# Minibinder design against a Rhodomicrobium YidB family protein

Target sequence: MGHSDNPAESIVKGFIQEQGGVSGLISKFEKEGLGPIVRSWVGKDEKQPISAGQIHRALGFETLQKLGAKVGLSADATAEALSELLPNTVGTLTAGGATRARWDWRY

Starting binder: SEQRRLARRAVDLAEEIENEALIAGGEENAEKVEAFKSQPGSVKENGERFARLVAREMPEVLRSERARAAMRELDRVLARLN

Structure prediction before any mutation:
Amino acid sequence: MGHSDNPAESIVKGFIQEQGGVSGLISKFEKEGLGPIVRSWVGKDEKQPISAGQIHRALGFETLQKLGAKVGLSADATAEALSELLPNTVGTLTAGGATRARWDWRY
Amino acid sequence: SEQRRLARRAVDLAEEIENEALIAGGEENAEKVEAFKSQPGSVKENGERFARLVAREMPEVLRSERARAAMRELDRVLARLN
């Protein structure tokens, strides 16, 4: 079966836990008007993209600098890496990324 | 028709509550919701059963104000369904 030994994803998962889990992460992005983007990563197939600038605005320099120090990246490079990794990492944490069944309640 | 619109609204609210369940409890909560999505019966009956599922099986979801608001709106929509 598929195996994902992606160390970057494991680091991002830990970062999300430090932010208070997915709910804590969503709260930070909602403060900057980015809630709909981050919520699109939860449980659905279509994930809206996010830019490094939006990451920087929502998380702030100190948070990005701290995470980046763990892996030898600047705050700017960390924001860029998160813009690529965060959507799928949130999807994995919230339902494994697989397509979920549609609701099929009869009328 | 209004009844079809209400039924679709109820499903949309259930999906919103499902998203809060995924945020709160990940795969474990996803599995509980997936087992529930294709239950026989009316939208009104299934909506009421789903509300009970959340309260009994996933009470941590109700720590979310967004989930509580969606549950209240679901109750209002279900009251208008036949």
């Amino acid at each position: 079966m598929g195996h994902s030994d992606n160390p970057a994803e494991s680091i991002v998962k830990g970062f999300i836990q430090e932010q208070g889990g997915v709910s804590g992460l969503i709260s930070k992005f909602e403060k900057e008007g980015l809630g709909p983007i981050v919520r699109s990563w939860v449980g659905k197939d279509e994930k809206q993209p996010i830019s490094a600038g939006q990451i920087h605005r929502a998380l702030g320099f100190e948070t990005l600098q701290k995470l980046g120090a763990k892996v030898g990246l600047s705050a700017d490079a960390t924001a860029e890496a998160l813009s690529e990794l965060l959507p799928n990492t949130v999807g994995t944490l919230t339902a494994g990324g697989a397509t979920r069944a549609r609701w099929d309640w009869r009328y | 028709s209004e009844q079809r619109r209400l039924a679709r609204r109820a499903v949309d609210l259930a999906e919103e509550i499902e998203n809060e369940a995924l945020i709160a409890g990940g795969e474990e909560n996803a599995e509980k919701v997936e087992a529930f999505k294709s239950q026989p019966g009316s939208v009104k009956e299934n909506g009421e059963r789903f509300a009970r599922l959340v309260a009994r099986e996933m009470p941590e979801v109700l720590r979310s104000e967004r989930a509580r608001a969606a549950m209240r709106e679901l109750d209002r929509v279900l009251a208008r369904l036949n």

All structures and outcomes here are computed predictions, not measurements.

## Trial 1

Bearing E18A + K37V + N46F, the binder is predicted to bind less strongly, with no reliable pose. Binder Glu18 loses the carboxylate that salt-bridges target Arg100 and hydrogen-bonds Trp103, while valine cannot replace Lys37's hydrogen bond to the target's Ala101 backbone. Binder Asn46, against target Trp105, also grows bulkier. Any of these could be responsible.

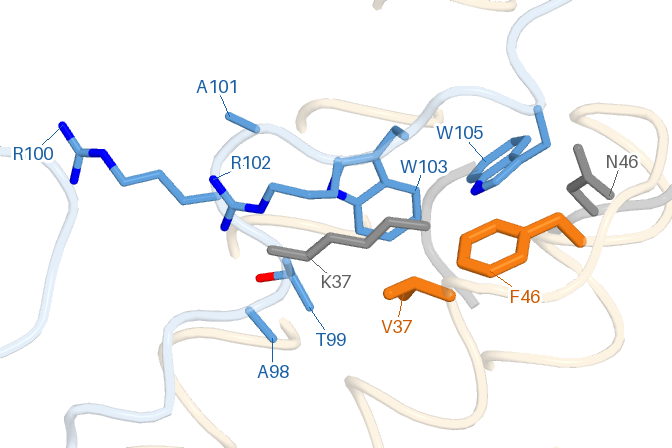
K37V and N46F near target Arg100, Ala101, Trp103 and Trp105, with old side chains gray, new ones orange and target residues blue. Throughout, dashed lines are the polar contacts of just the one model drawn; the description keeps to bonds found in a majority of the models.

## Trial 2

Following Q3N + L22I, the complex shows essentially unchanged predicted binding, so the starting design stays. Binder position 3 makes no lasting contact either way. Ile22 keeps the leucine's contact with target Thr94 and trades Val42 for Arg100, while binder Glu15 slips off Trp103. A similar hydrophobe seems tolerable at 22.

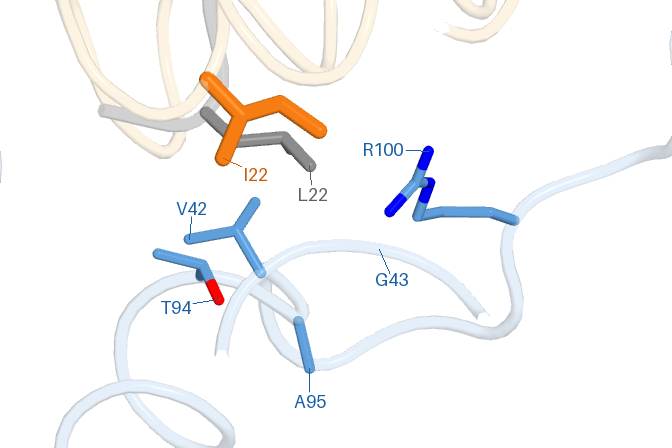
L22I beside target Val42, Thr94 and Arg100.

## Trial 3

Predicted binding after L22D + P40W + R66Y deteriorates, and the pose becomes uncertain. Aspartate puts a charge where binder Leu22 lay against target Val42 and Thr94, plausibly a costly exchange. But the binder also loses a loop proline with no regular contact, and Arg66, which rested against target Arg39 despite their shared charge.

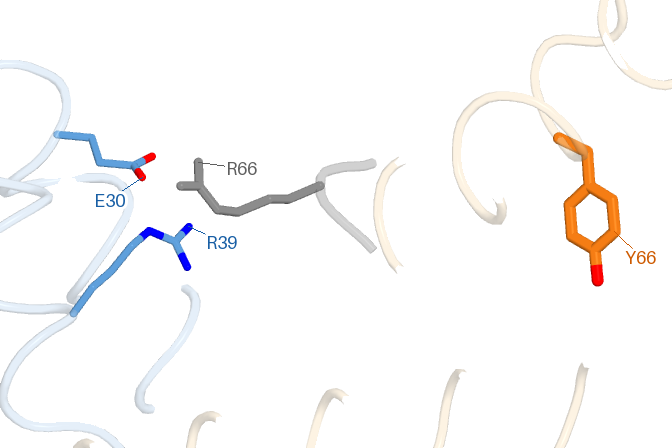
R66Y, overlaid on the earlier pose, near target Glu30 and Arg39.

## Trial 4

With E20Q + L22H + R66E, the binder is expected to bind more weakly, and no dependable pose emerges. Glutamine neutralizes binder Glu20, the salt-bridge partner of target Arg39, and histidine makes the hydrophobic position 22 more polar. Glutamate at 66 might suit Arg39, but any benefit fails to offset the rest.

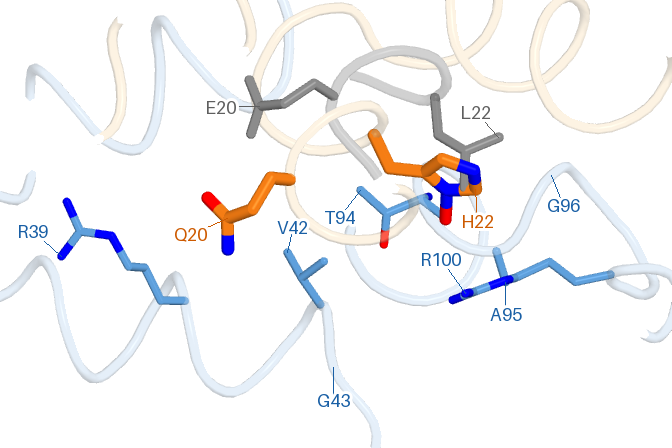
L22H and E20Q near target Arg39, Val42 and Thr94.

## Trial 5

Following E18A + V43H, the modelled complex shows impaired binding and no settled arrangement. The binder again gives up Glu18's bonds to target Arg100 and Trp103, and a larger, polar ring replaces Val43 against target Trp105. Suspicion of E18A grows, though it has not been tested alone.

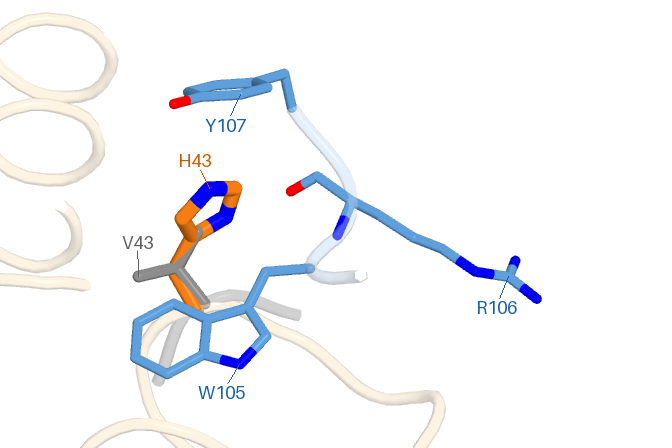
V43H beside target Trp105, Arg106 and Tyr107.

## Trial 6

Computed binding after Q3N + I23G + K37R declines, leaving the pose unresolved. Q3N was tolerated earlier, which points to the other swaps. Glycine strips away binder Ile23's packing against target Val22, Ser23, Ile26 and Val42, and may loosen the first helix. Arginine at 37 keeps a positive charge near target Arg100 and adds bulk.

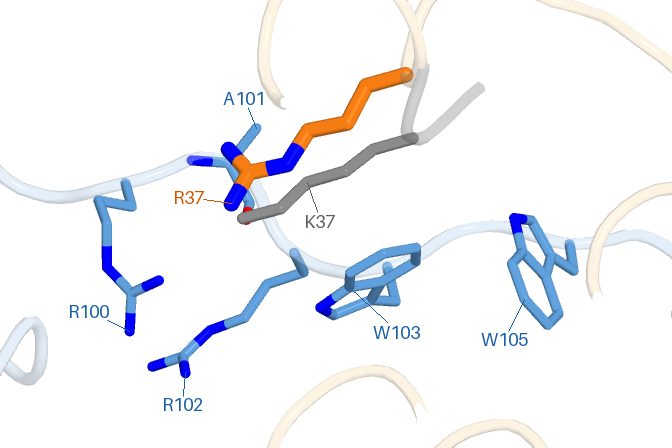
K37R, overlaid on the earlier pose, near target Arg100, Ala101 and Trp103.

## Trial 7

Carrying E18W + V43E, the binder is predicted to hold the target less strongly and cannot be placed reliably. Tryptophan offers surface area but cannot reproduce binder Glu18's salt bridge to target Arg100. Glutamate at 43 brings charge to a nonpolar contact with target Trp105. Both look like chemical mismatches.

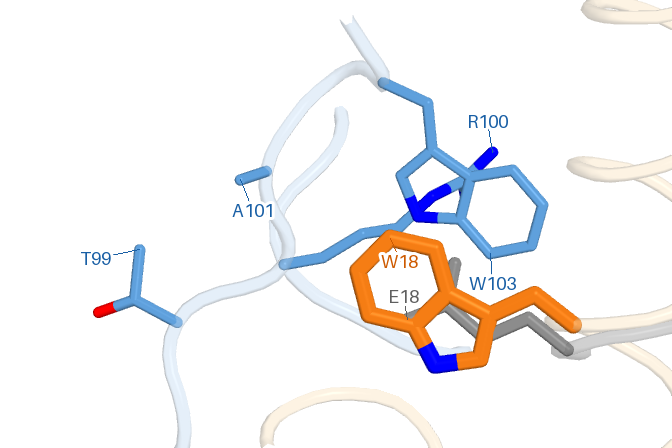
E18W beside target Arg100 and Trp103.

## Trial 8

Following K37G + G41A + R66I, the complex shows weaker predicted binding, without a trustworthy pose. The binder loses the Lys37 side chain that lies along target Ala101 and Trp103, and the Arg66 that meets Arg39. Its loop residue Gly41, which grazes target Arg106, also becomes less flexible. These effects cannot be separated.

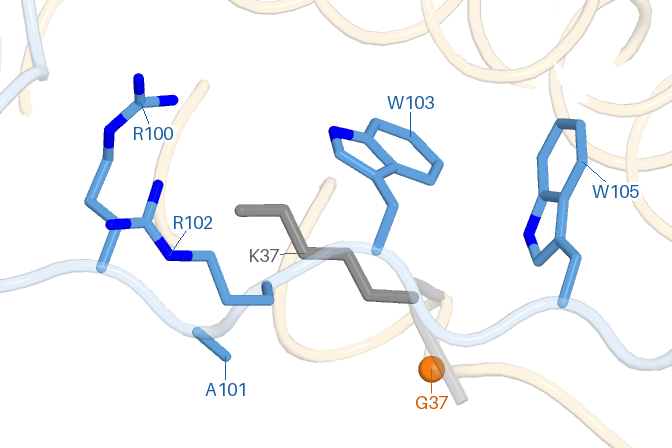
K37G, overlaid on the earlier pose, near target Ala101 and Trp103.

## Trial 9

Predicted binding after Q3R + N19V + S38R remains comparable, and the swaps are not kept. Binder Asn19 packed against target Val42, whereas valine only brushes Val42 and Arg100. Neither new arginine makes a lasting contact, and binder Phe50 leaves target Trp105. These positions appear fairly forgiving.

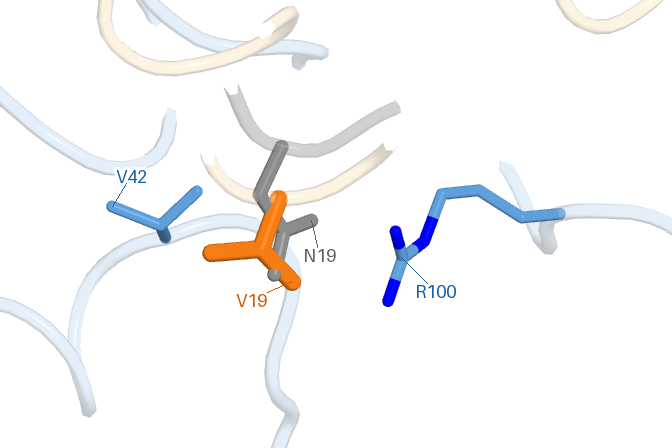
N19V near target Val42 and Arg100.

## Trial 10

Bearing N19F + E34W + F50M, the binder is computed to bind less strongly, with its placement in doubt. Binder Glu34 had touched target Arg100 and hydrogen-bonded the Ala101 backbone, while Phe50 lay against Trp103 and Trp105. Those polar and aromatic contacts may be missed, or phenylalanine at 19 may crowd target Val42.

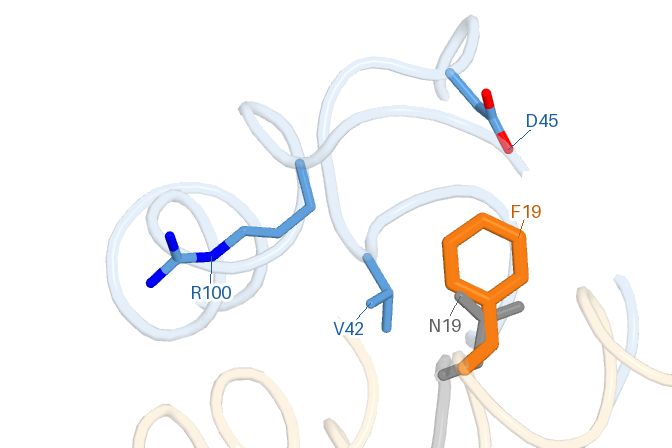
N19F near target Val42, Asp45 and Arg100.

## Trial 11

Following E27Y + F36M, the complex shows improved predicted binding, and this becomes the best design so far. Binder Glu27 only skimmed target Thr94, but tyrosine rests on Gly96, where the absence of a side chain leaves backbone accessible. Binder Phe36 scarcely reached target Trp105, while the more flexible Met36 makes a backbone hydrogen bond with it. Either could supply the gain.

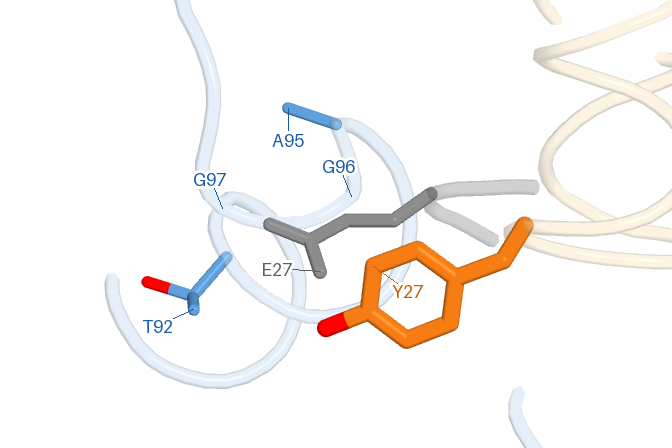
E27Y beside target Thr92, Ala95 and Gly96.

## Trial 12

Modelled binding after Y27P + S42R improves on the best design so far, and both swaps carry forward. Binder Pro27 still packs on target Gly96, so an aromatic ring seems unnecessary there. Binder Arg42, like the serine, only grazes target Arg106. The contacts do not explain the gain, although proline may stiffen this part of the binder.

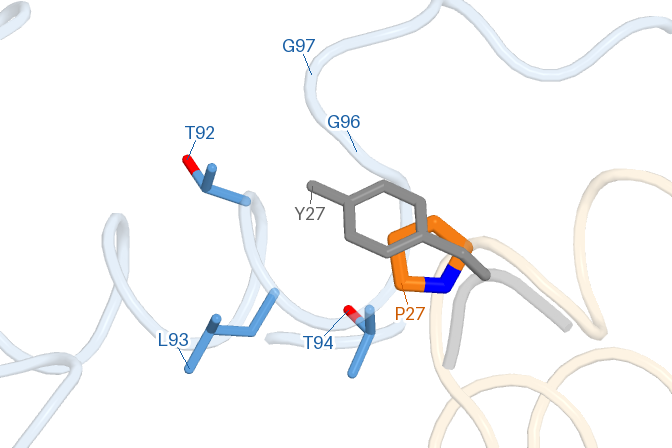
Y27P beside target Leu93, Thr94 and Gly96.

## Trial 13

With A7Q + E20K, the binder is predicted to bind far less strongly, and no reliable pose remains. Lysine turns binder Glu20's attraction to target Arg39 into likely repulsion. Binder Ala7 now lies against target Tyr107, where glutamine may be too large, so the charge reversal cannot take all the blame.

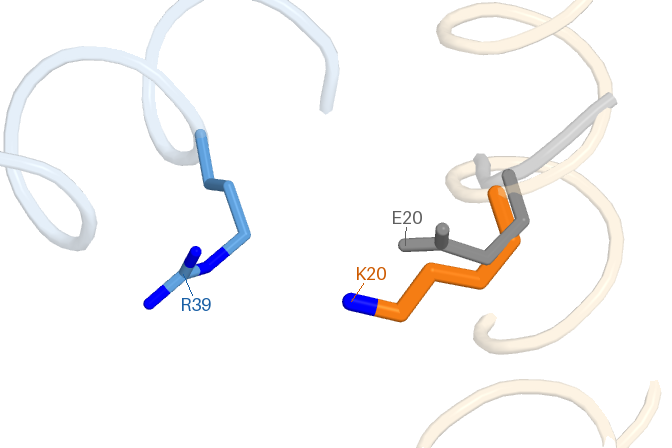
E20K beside target Arg39.

## Trial 14

Following V11I + A14I + N19G, the complex shows stronger computed binding and becomes the best design so far. Binder positions 11 and 14 had touched both target Trp103 and Trp105, but the larger isoleucines concentrate on Trp103. Binder Met36 now packs on both rings, and Gln39 gains a backbone hydrogen bond with Trp105, though Phe50 leaves that ring.

Binder Gly19 gives up the hydrogen bond Asn19 had by now formed with target Arg100. Binder Lys37 loses a backbone bond to target Asp104 but escapes Arg100's like charge. Better packing around the tryptophans may outweigh the losses.

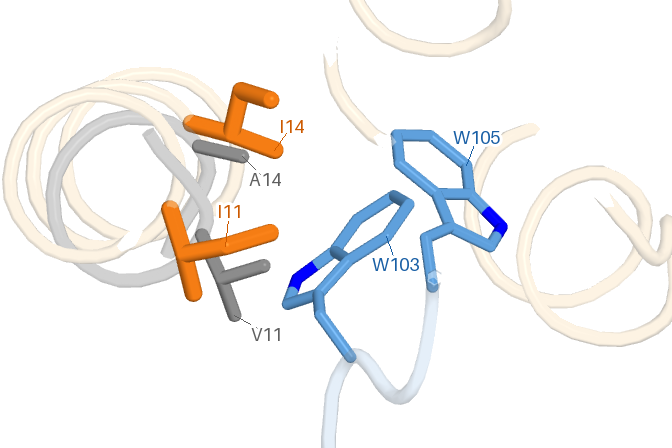
V11I and A14I beside target Trp103 and Trp105.

## Trial 15

Predicted binding after V33F + S38R + R52A improves again, and all three swaps are kept. Binder Phe33 offers target Trp103 a broader, aromatic surface than valine did. That is the likeliest explanation, though untested alone, since positions 38 and 52 make no persistent contact before or after. Binder Pro27 regains its packing on target Gly96, while Glu15 leaves Trp103.

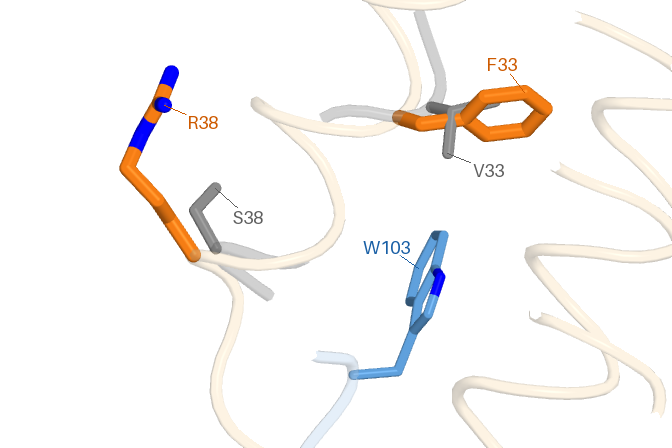
V33F and S38R, with target Trp103.

## Trial 16

Bearing E20W + F33T + M36V, the binder is expected to bind far more weakly than the best design so far, with no credible pose. Losing binder Glu20 removes the salt bridge to target Arg39. Threonine and valine also shorten the side chains covering target Trp103 and, in Met36's case, Trp105, so two parts of the interface probably suffer together.

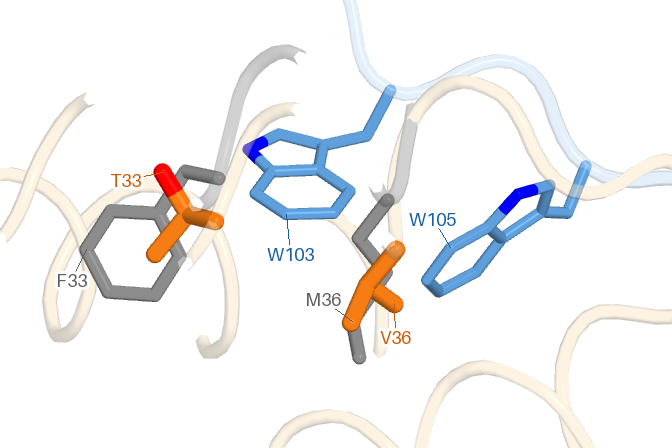
M36V and F33T, overlaid on the earlier pose, beside target Trp103 and Trp105.

## Trial 17

Following Q3K + E20D, the complex shows greatly impaired predicted binding, even though binder Asp20 keeps the salt bridge to target Arg39. Binder Gln3 had come to pack on target Tyr107, which lysine hardly reaches. Binder Glu15 loses a backbone hydrogen bond with target Arg100, and binder Arg42 approaches the like-charged target Arg106. The shorter acid may shift the binder, but these contacts only partly explain so large a drop.

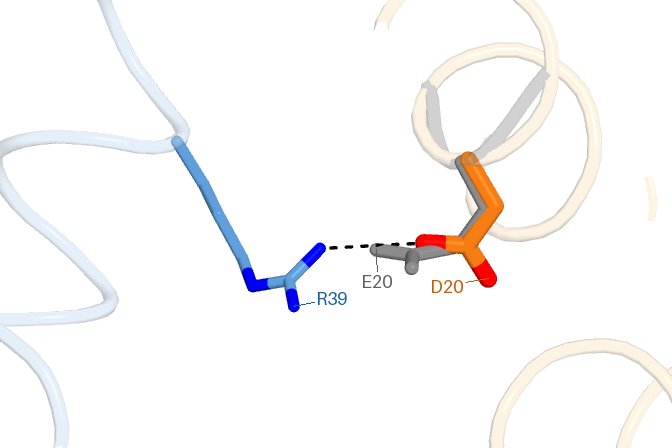
E20D beside target Arg39.

## What this target wants

The best design overall comes from trial 15, with a confidently modelled interface and far better predicted binding than the start. It carries V11I + A14I + N19G + E27P + V33F + F36M + S38R + S42R + R52A.

Final binder: SEQRRLARRAIDLIEEIEGEALIAGGPENAEKFEAMKRQPGRVKENGERFAALVAREMPEVLRSERARAAMRELDRVLARLN

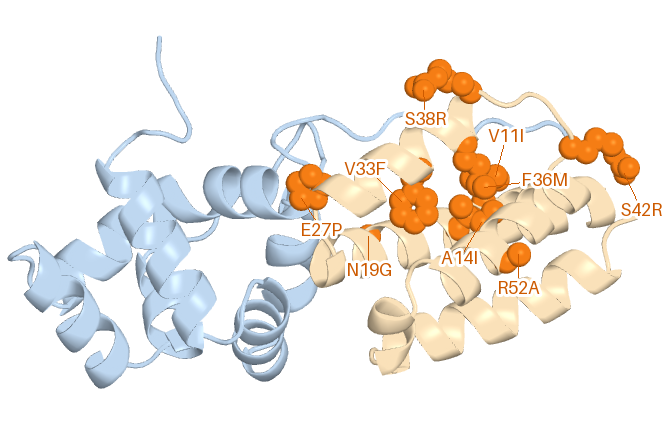
The final complex, with the target pale blue, the binder pale orange and side chains changed from the start shown as orange spheres.

The predictions favor generous hydrophobic packing around the target's loop tryptophans. Binder Ile11, Ile14, Phe33 and Phe50 meet Trp103, Val43 and Asn46 meet Trp105, and Met36 spans both. Nearby, binder Gln3, Arg4 and the small Ala7 lie against target Tyr107, while Gly41 and Val43 bond backbone to backbone with Arg106.

They also favor aliphatic side chains at binder 22 and 23, against target Val42, Thr94 and the helix bearing Val22 and Ile26, with proline at binder 27 against target Leu93, Thr94 and Gly96. The polar anchors are binder Glu18 for target Arg100 and Trp103, Glu20 for Arg39, and Glu34 and Lys37 for the Ala101 backbone.

Designs fare worse in the predictions when they replace those anchors, even conservatively, put polar residues at binder 22 or 43, or shrink Ile23, Phe33 or Met36. Variants replacing binder Arg66 also fall back, despite its like-charged neighbor on the target. Because every trial combines swaps, these preferences remain inferences about individual positions.